The target was the Type II secretion system protein.

Target sequence: MHKQAILTQLGYGLTPSTEAQLDRVIAHTVGFENVEKHLIALHDALKAYHGFVALSSNKDYFKIKNEAPSSEMIEEVNDMILKWSAKYKITVEKVPNKNTYYVIGYKS

Starting nanobody (VHH) sequence: QLQLVESGGGLVQAGGSMRLSCAASGSTPIINMGWHRQAPGKQRELVAAILGIFTEYDDSVKGRFTISRDNTKNTVYLQMNSLKVEDTAVYYCARVKLSTLEVRYWGQGTQVTVSS

The two are predicted to dock like this:
């Protein structure tokens, strides 16, 4: 199933709970069909830089998390996320006081 | 201090191929790197860049040149195929800023000469 592939690629178990969470997050993501491929690719590419994509439990968004180990790397990874957002016209919103971005959706 | 040393340049016939290497020294990872070139009487111009998870190319080299990175060797490569006489230039490896493409450090340069 397509949703099961998304969960597996993001490192989640295939359970009714994670599938329901993914359903809510997809429904809440504007223009998800224009986001999905780029978001999965970003997840895979950011792993080398201590970044990854996760499901938010609180807000029904995908999150892009930046856990780089130094202030220099944090800045570089944040710049990568913002360039990605601009290139693919995917709106992100930075979580206050965290190196984390909600994925809002495709900006038409 | 970051030091960049280019190698692999030389003379090649039109239609040929060449691979340039840029070995980086220092403690900073080679995340955002570019290849620039300067032909006689011209300004230096960006040819290709590897910018974290992105690659970018000048239109004149798309499909012919490929930039790549080997983090285990701290080395950036430029594979140049289907070379043309107009590709003749000194090629410089550079550390660039992702957001602006401003060059932070230049290498010494390596000459590439493409003969007809």
């Amino acid at each position: 199933m397509h949703k099961q592939a998304i969960l597996t690629q993001l490192g989640y178990g295939l359970t009714p709970s994670t599938e329901a969470q993914l359903d809510r997050v997809i429904a809440h993501t504007v223009g998800f069909e224009n986001v999905e491929k780029h978001l999965i690719a970003l997840h895979d590419a950011l792993k080398a830089y201590h970044g990854f994509v996760a499901l938010s439990s609180n807000k029904d968004y995908f999150k892009i998390k930046n856990e780089a180990p130094s202030s220099e790397m944090i800045e570089e990874v944040n710049d990568m996320i913002l360039k990605w957002s601009a290139k693919y016209k995917i709106t992100v919103e930075k979580v206050p006081n965290k190196n984390t971005y909600y994925v809002i959706g495709y900006k038409s | 201090q970051l030091q960049l040393v280019e190698s692999g340049g030389g003379l090649v016939q039109a239609g040929g191929s060449m691979r340039l290497s840029c070995a980086a020294s220092g403690s900073t990872p080679i995340i955002n790197m570019g290849w620039h070139r300067q032909a006689p009487g011209k300004q230096r111009e960006l040819v290709a860049a590897i910018l974290g998870i992105f690659t970018e190319y000048d239109d004149s080299v798309k499909g012919r040149f490929t930039i790549s990175r080997d983090n285990t060797k701290n080395t950036v490569y430029l594979q140049m195929n289907s070379l043309k006489v107009e590709d003749t230039a000194v090629y410089y490896c550079a550390r660039v800023k992702l957001s602006t493409l401003e060059v932070r450090y230049w290498g010494q340069g390596t000459q590439v000469t493409v003969s007809s």

All structures and binding outcomes here were computed, not measured.

The first trial changed L to G at position 101 (numbered sequentially along each chain), in the binder's CDR3, where the leucine had no steady target contact. Where this substitution was made, predicted affinity fell. No reliable bound arrangement emerged. The contacts did not explain this, though glycine may have loosened the loop.

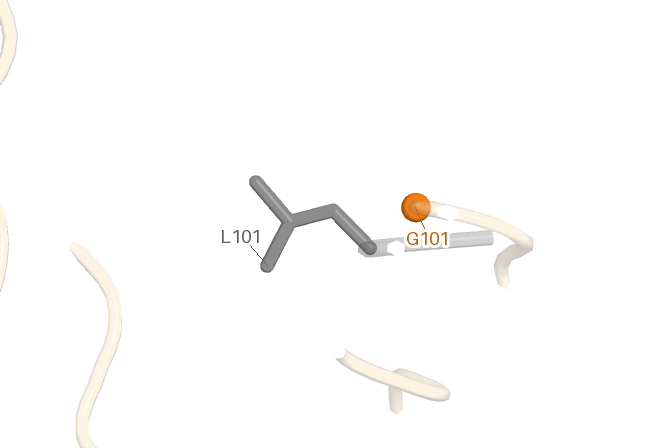
L to G at position 101 is overlaid on the earlier pose, with the old side chain gray, the new one orange and no target residue (otherwise blue) close enough to draw. Here and below, any dashes link polar atoms that lie close in one sampled model; some don't hold up in repeat predictions, and the text doesn't count them.

Again from the starting design came T to V at position 28, a CDR1 residue with no consistent target contact. With valine there, the binder's affinity was expected to drop. The variant could not be placed confidently, for reasons the contacts did not reveal.

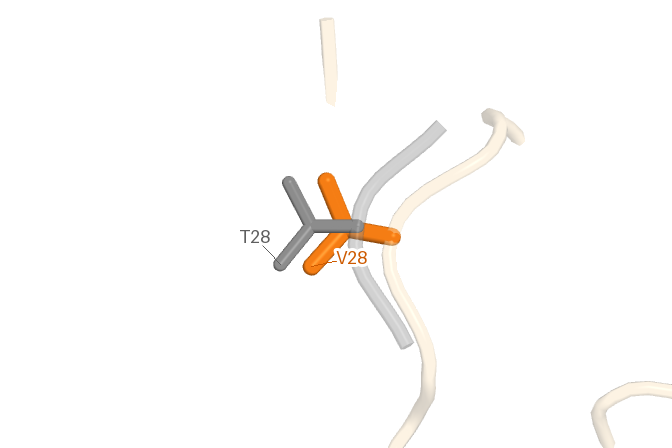
T to V at position 28 is overlaid on the earlier pose, with no target residue in range.

F to Y at position 54 altered a CDR2 ring that lay against target K83, W84 and K87. In terms of predicted binding, it made the binder inferior to the working design. Its placement became uncertain, perhaps because the added hydroxyl was costly to bury against tryptophan and the lysines' hydrocarbon stems.

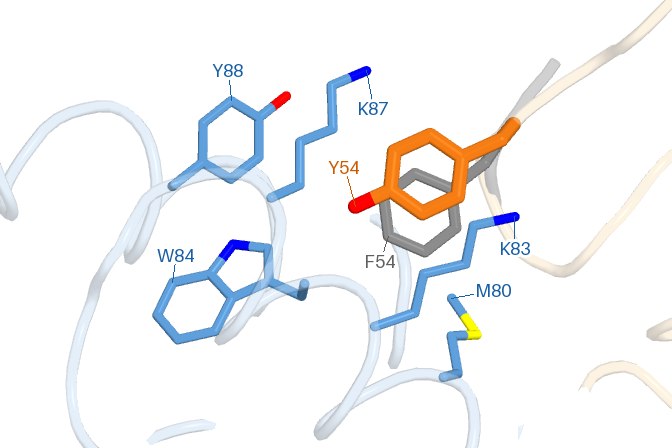
F to Y at position 54 is shown with target M80, K83, W84, K87 and Y88.

In CDR3, L to H at position 98 replaced a leucine resting on target D79, M80 and K83. The computed effect on binding was unfavorable. No dependable pose was found. A polar ring probably suited this patch less well than an aliphatic side chain.

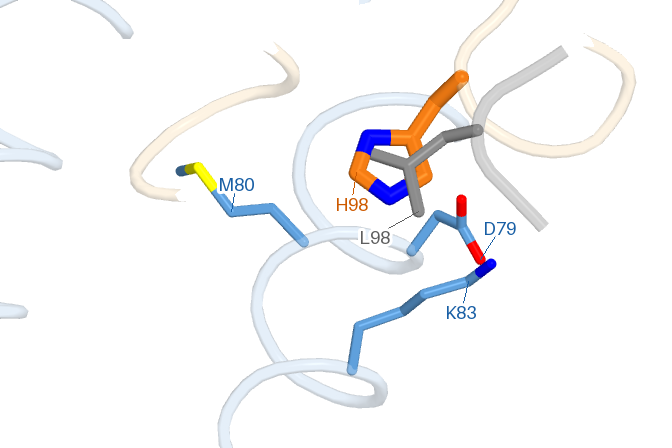
L to H at position 98 is shown with target D79, M80 and K83.

E to M at position 56 replaced the CDR2 glutamate that formed a salt bridge with target K83. For this binder, the substitution hindered predicted binding. The complex was no longer confidently modelled, plausibly because neutral methionine could not pair with the lysine's charge.

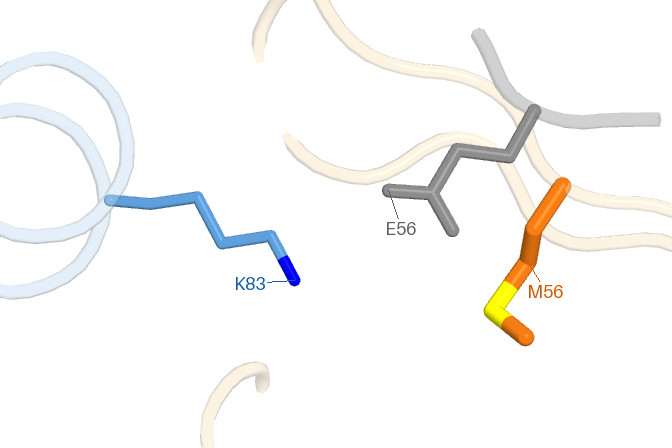
E to M at position 56 is shown with target K83.

Next came I to M at position 53, in CDR2, where isoleucine touched target A45 and Y49. Where methionine was introduced, predicted affinity climbed sharply, and this became the working design. M53 reached target A41, L42, A45, M80 and W84. Binder P29 also gained contact with target Y49 and M73, while binder N32 lost its hydrogen bond to target E76. The longer, flexible side chain probably fitted deeper into a hydrophobic pocket between the helices.

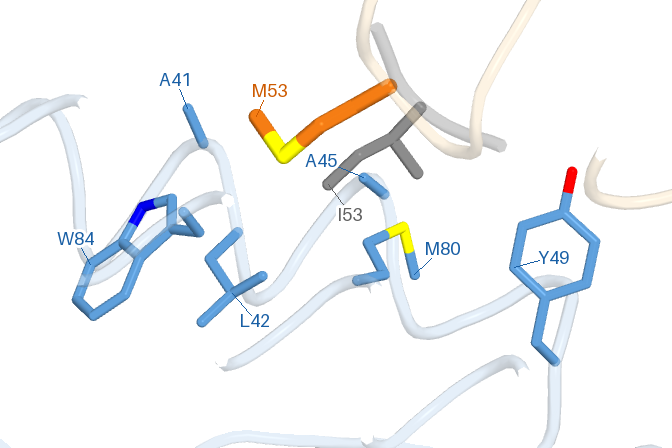
I to M at position 53 is shown with target A41, L42, A45, Y49, M80 and W84.

M to Y at position 53 then exchanged the methionine in that pocket for an aromatic residue. With tyrosine there, affinity was expected to fall steeply. No convincing pose remained, suggesting that the pocket could not accommodate a rigid ring with a polar tip.

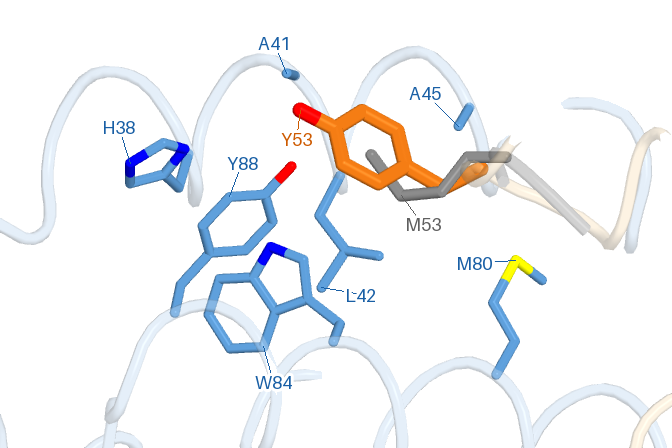
M to Y at position 53 is shown with target residues including L42, M80 and W84.

G to W at position 52 enlarged the neighboring CDR2 residue, which only grazed target M80. For modelled binding, this left the binder far inferior to the working design. It had no well-defined placement, and the bulky indole probably crowded the helices.

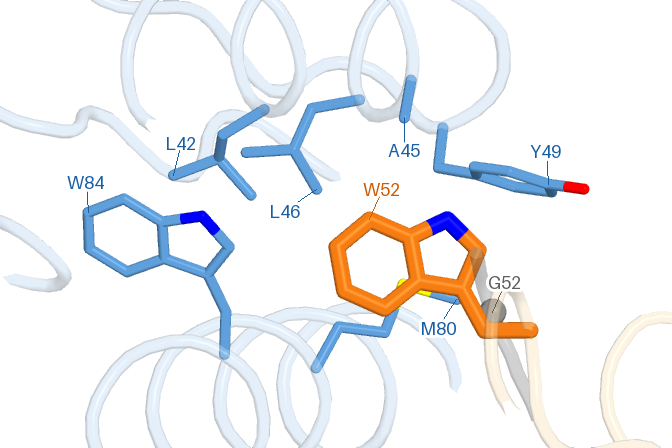
G to W at position 52 is shown with target residues including L46, Y49 and M80.

L to N at position 98 replaced a leucine that now lay against target D79 and K83. The predicted effect was unfavorable. N98 hydrogen-bonded to target K83, but binder E56 lost its salt bridge to that lysine. The new bond apparently did not repay the lost packing and charge pairing.

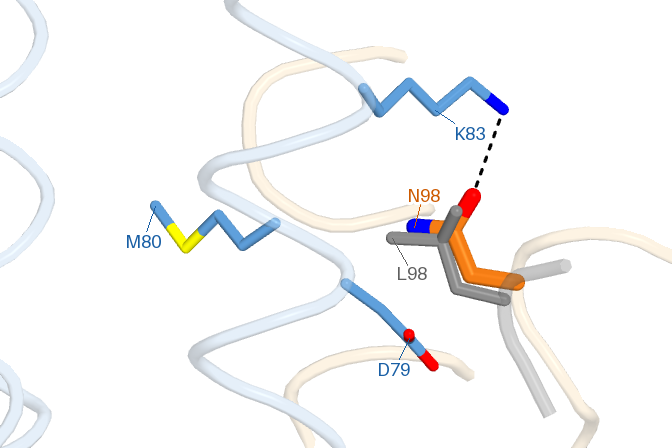
L to N at position 98 is shown with target D79, M80 and K83.

In CDR1, N to D at position 32 changed a residue in marginal contact with target E76. For this binder, it severely hindered computed binding. D32 put a negative charge near that glutamate, and binder M53 lost contact with target M80. Repulsion was the likely cause.

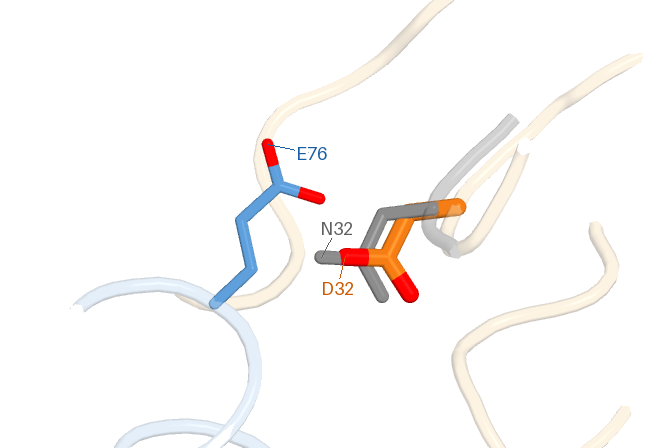
N to D at position 32 is shown with target E76.

F to D at position 54 removed the ring now nestled against target K83, W84, K87 and Y88. Where aspartate took its place, predicted affinity plunged. D54 formed salt bridges with both lysines, but binder M53 lost target W84 and binder E56 lost its bridge to K83. Charge pairing seemed a poor replacement for nonpolar aromatic packing here.

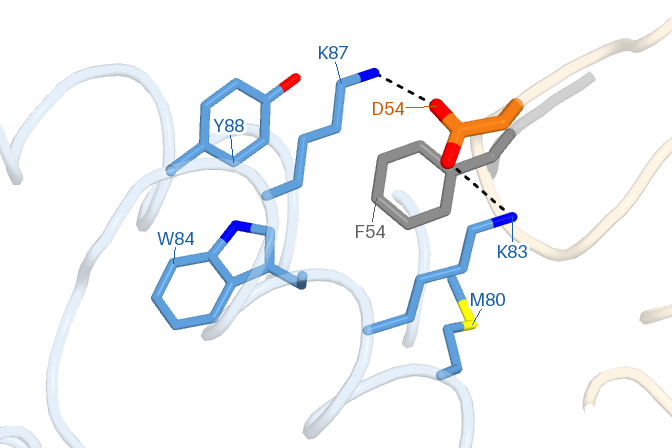
F to D at position 54 is shown with target M80, K83, W84, K87 and Y88.

R to L at position 95 replaced a CDR3 arginine that leaned on target E72 and formed salt bridges with E72 and E76. With leucine there, affinity was expected to hold about steady, and the working design kept R95. L95 made no lasting contact, but binder I31 gained target M73, and binder N32 and the L98 backbone hydrogen-bonded to target E76. These gains may have offset the lost bridges.

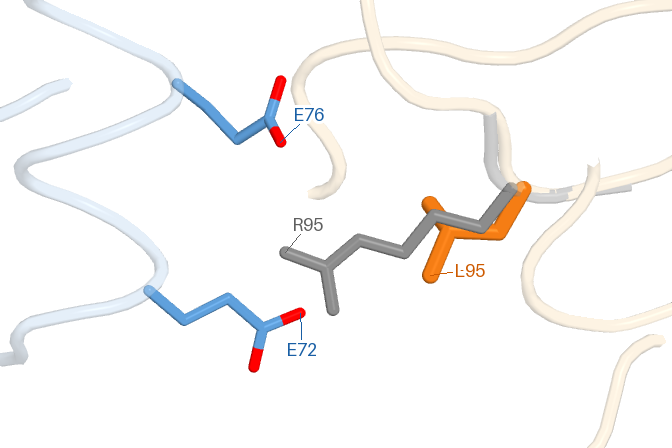
R to L at position 95 is shown with target E72 and E76.

S to R at position 99 changed a CDR3 serine that just brushed target D79. In terms of predicted binding, this made the binder superior to the working design, and it was carried forward alongside M53. R99 lay against D79. Its reach and positive charge probably suited this acidic stretch, although no salt bridge was identified.

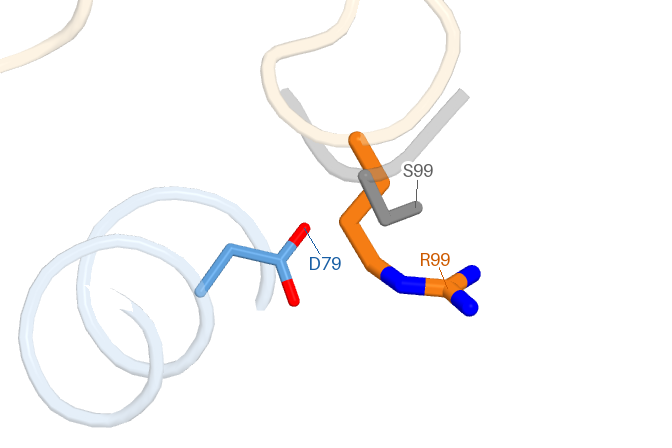
S to R at position 99 is shown with target D79.

T to V at position 28 was then tried on this background, where the threonine touched target M73. The computed effect was favorable, and V28 joined the working design. Valine had no steady contact itself, but binder R104 gained a salt bridge to target E75, while binder P29 lost target Y49. The benefit seemed indirect and dependent on context, since the same substitution had set back the starting design.

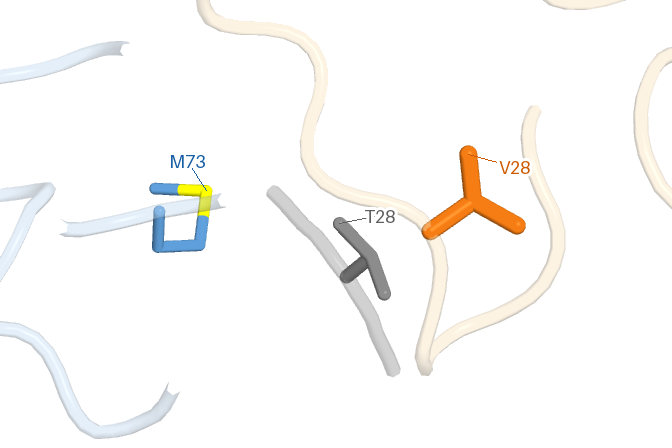
T to V at position 28 is shown with target M73.

R to S at position 99 restored serine where arginine rested on target D79. For this binder, the reversal greatly hindered predicted binding. S99 had no stable target contact, supporting the idea that arginine's reach or charge mattered.

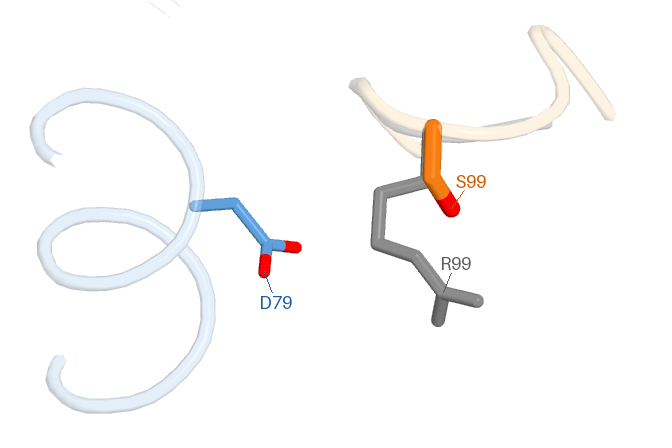
R to S at position 99 is shown with target D79.

M to Q at position 53 replaced the methionine seated among target A41, L42, A45, M80 and W84. Where this substitution was made, modelled affinity dropped sharply. No trustworthy pose emerged. Glutamine is similar in length, so the pocket probably required nonpolar character as well as reach.

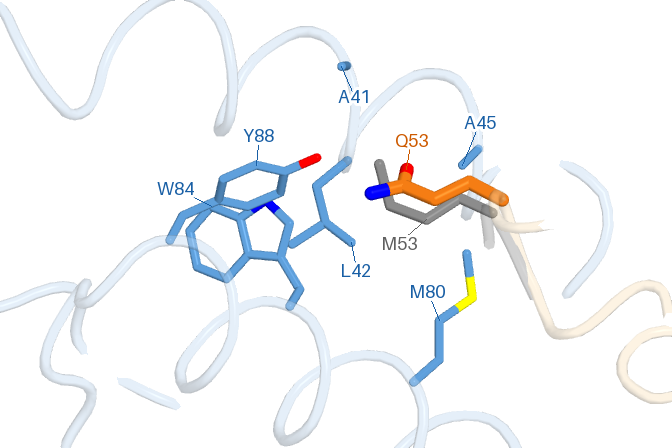
M to Q at position 53 is shown with target residues including L42, M80 and W84.

L to N at position 98 was tried on the updated working design, whose leucine contacted target D79, M80 and K83. With asparagine there, affinity was expected to fall a long way. N98 kept D79 and K83 but lost M80. Binder N71 gained packing against target Y49, while binder R99 and R104 lost theirs against target D79 and E72, respectively. Leucine may have helped seat the whole CDR3 loop.

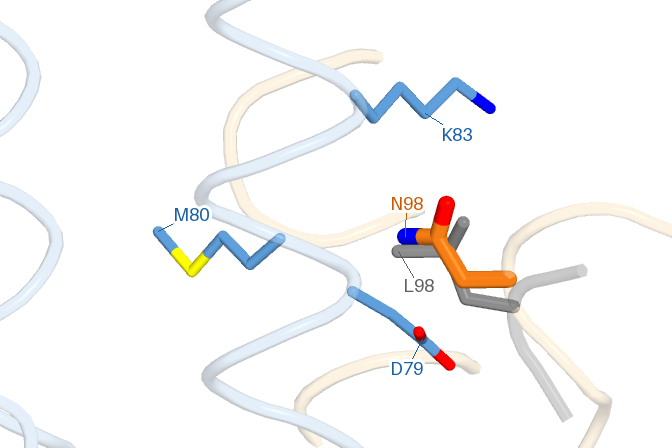
L to N at position 98 is shown with target D79, M80 and K83.

R to A at position 95 shortened the arginine paired with target E72 and E76. In computed binding, the variant was inferior to the working design. A95 made no steady contact. Binder N32 and the L98 backbone gained hydrogen bonds to target E76, and binder P29 touched target Y49. However, binder R104 lost its bridges to target E75 and E76, and binder N71 its hydrogen bond to Y49. Since leucine had been tolerated earlier, lost bulk or the changed background may have mattered more than charge alone.

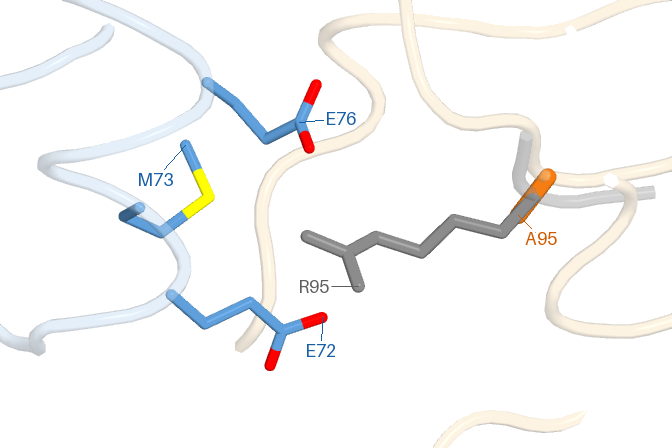
R to A at position 95 is shown with target E72, M73 and E76.

N to R at position 32 replaced the asparagine that lightly touched target E76. The predicted effect was strongly unfavorable. The binder could not be positioned reliably despite the complementary charge. With aspartate also disfavored, this site probably preferred a small, neutral residue.

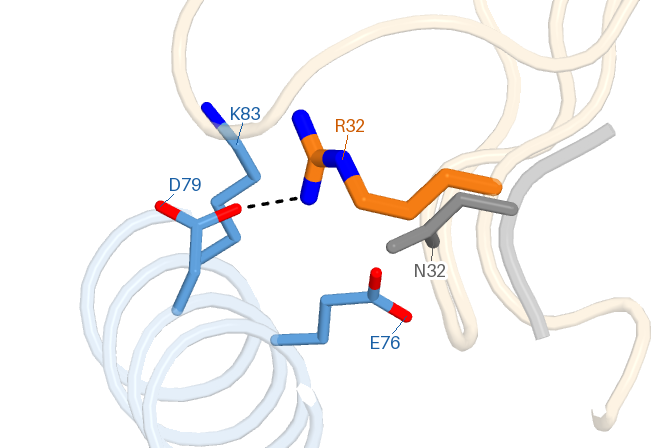
N to R at position 32 is shown with target E76, D79 and K83.

The best design overall combined T to V at position 28, I to M at position 53 and S to R at position 99. It was predicted to bind far better than the start, with moderate confidence in its modelled interface.

Final sequence: QLQLVESGGGLVQAGGSMRLSCAASGSVPIINMGWHRQAPGKQRELVAAILGMFTEYDDSVKGRFTISRDNTKNTVYLQMNSLKVEDTAVYYCARVKLRTLEVRYWGQGTQVTVSS

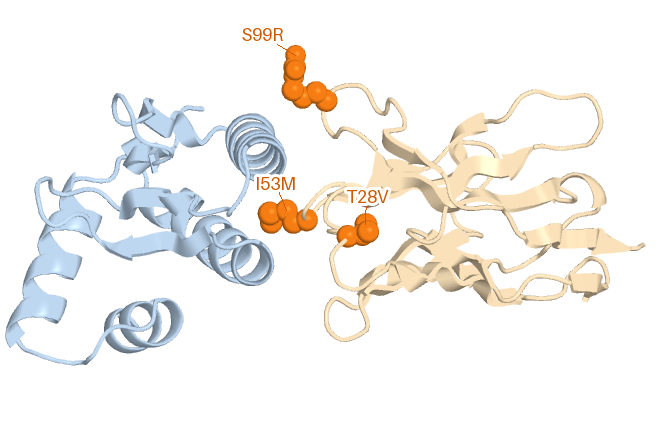
The final complex is shown with the target pale blue, the binder pale orange and the changed side chains as orange spheres.

Against this target, the predictions favored a hydrophobic core. On the binder, that meant flexible, nonpolar M53 between the helices, aromatic F54 against target W84 and Y88, and aliphatic L98 beside target M80. Binder P29 and I31 added packing around target M73, and framework R69 and N71 hydrogen-bonded to target Y49. Around that core they favored matching charges: binder E56 opposite target K83, and binder R95, R99 and R104 along the acidic stretch of target E72, E75, E76 and D79. R95 was replaceable by leucine in one background, and V28 helped only once M53 and R99 were present.

The predictions argued against polar replacements at binder positions 53, 54 and 98, even when these formed new bonds. They also disfavored a bulky residue at 52, either charge at 32, methionine at 56, glycine at 101, and trimming the arginines at 95 and 99 to small side chains.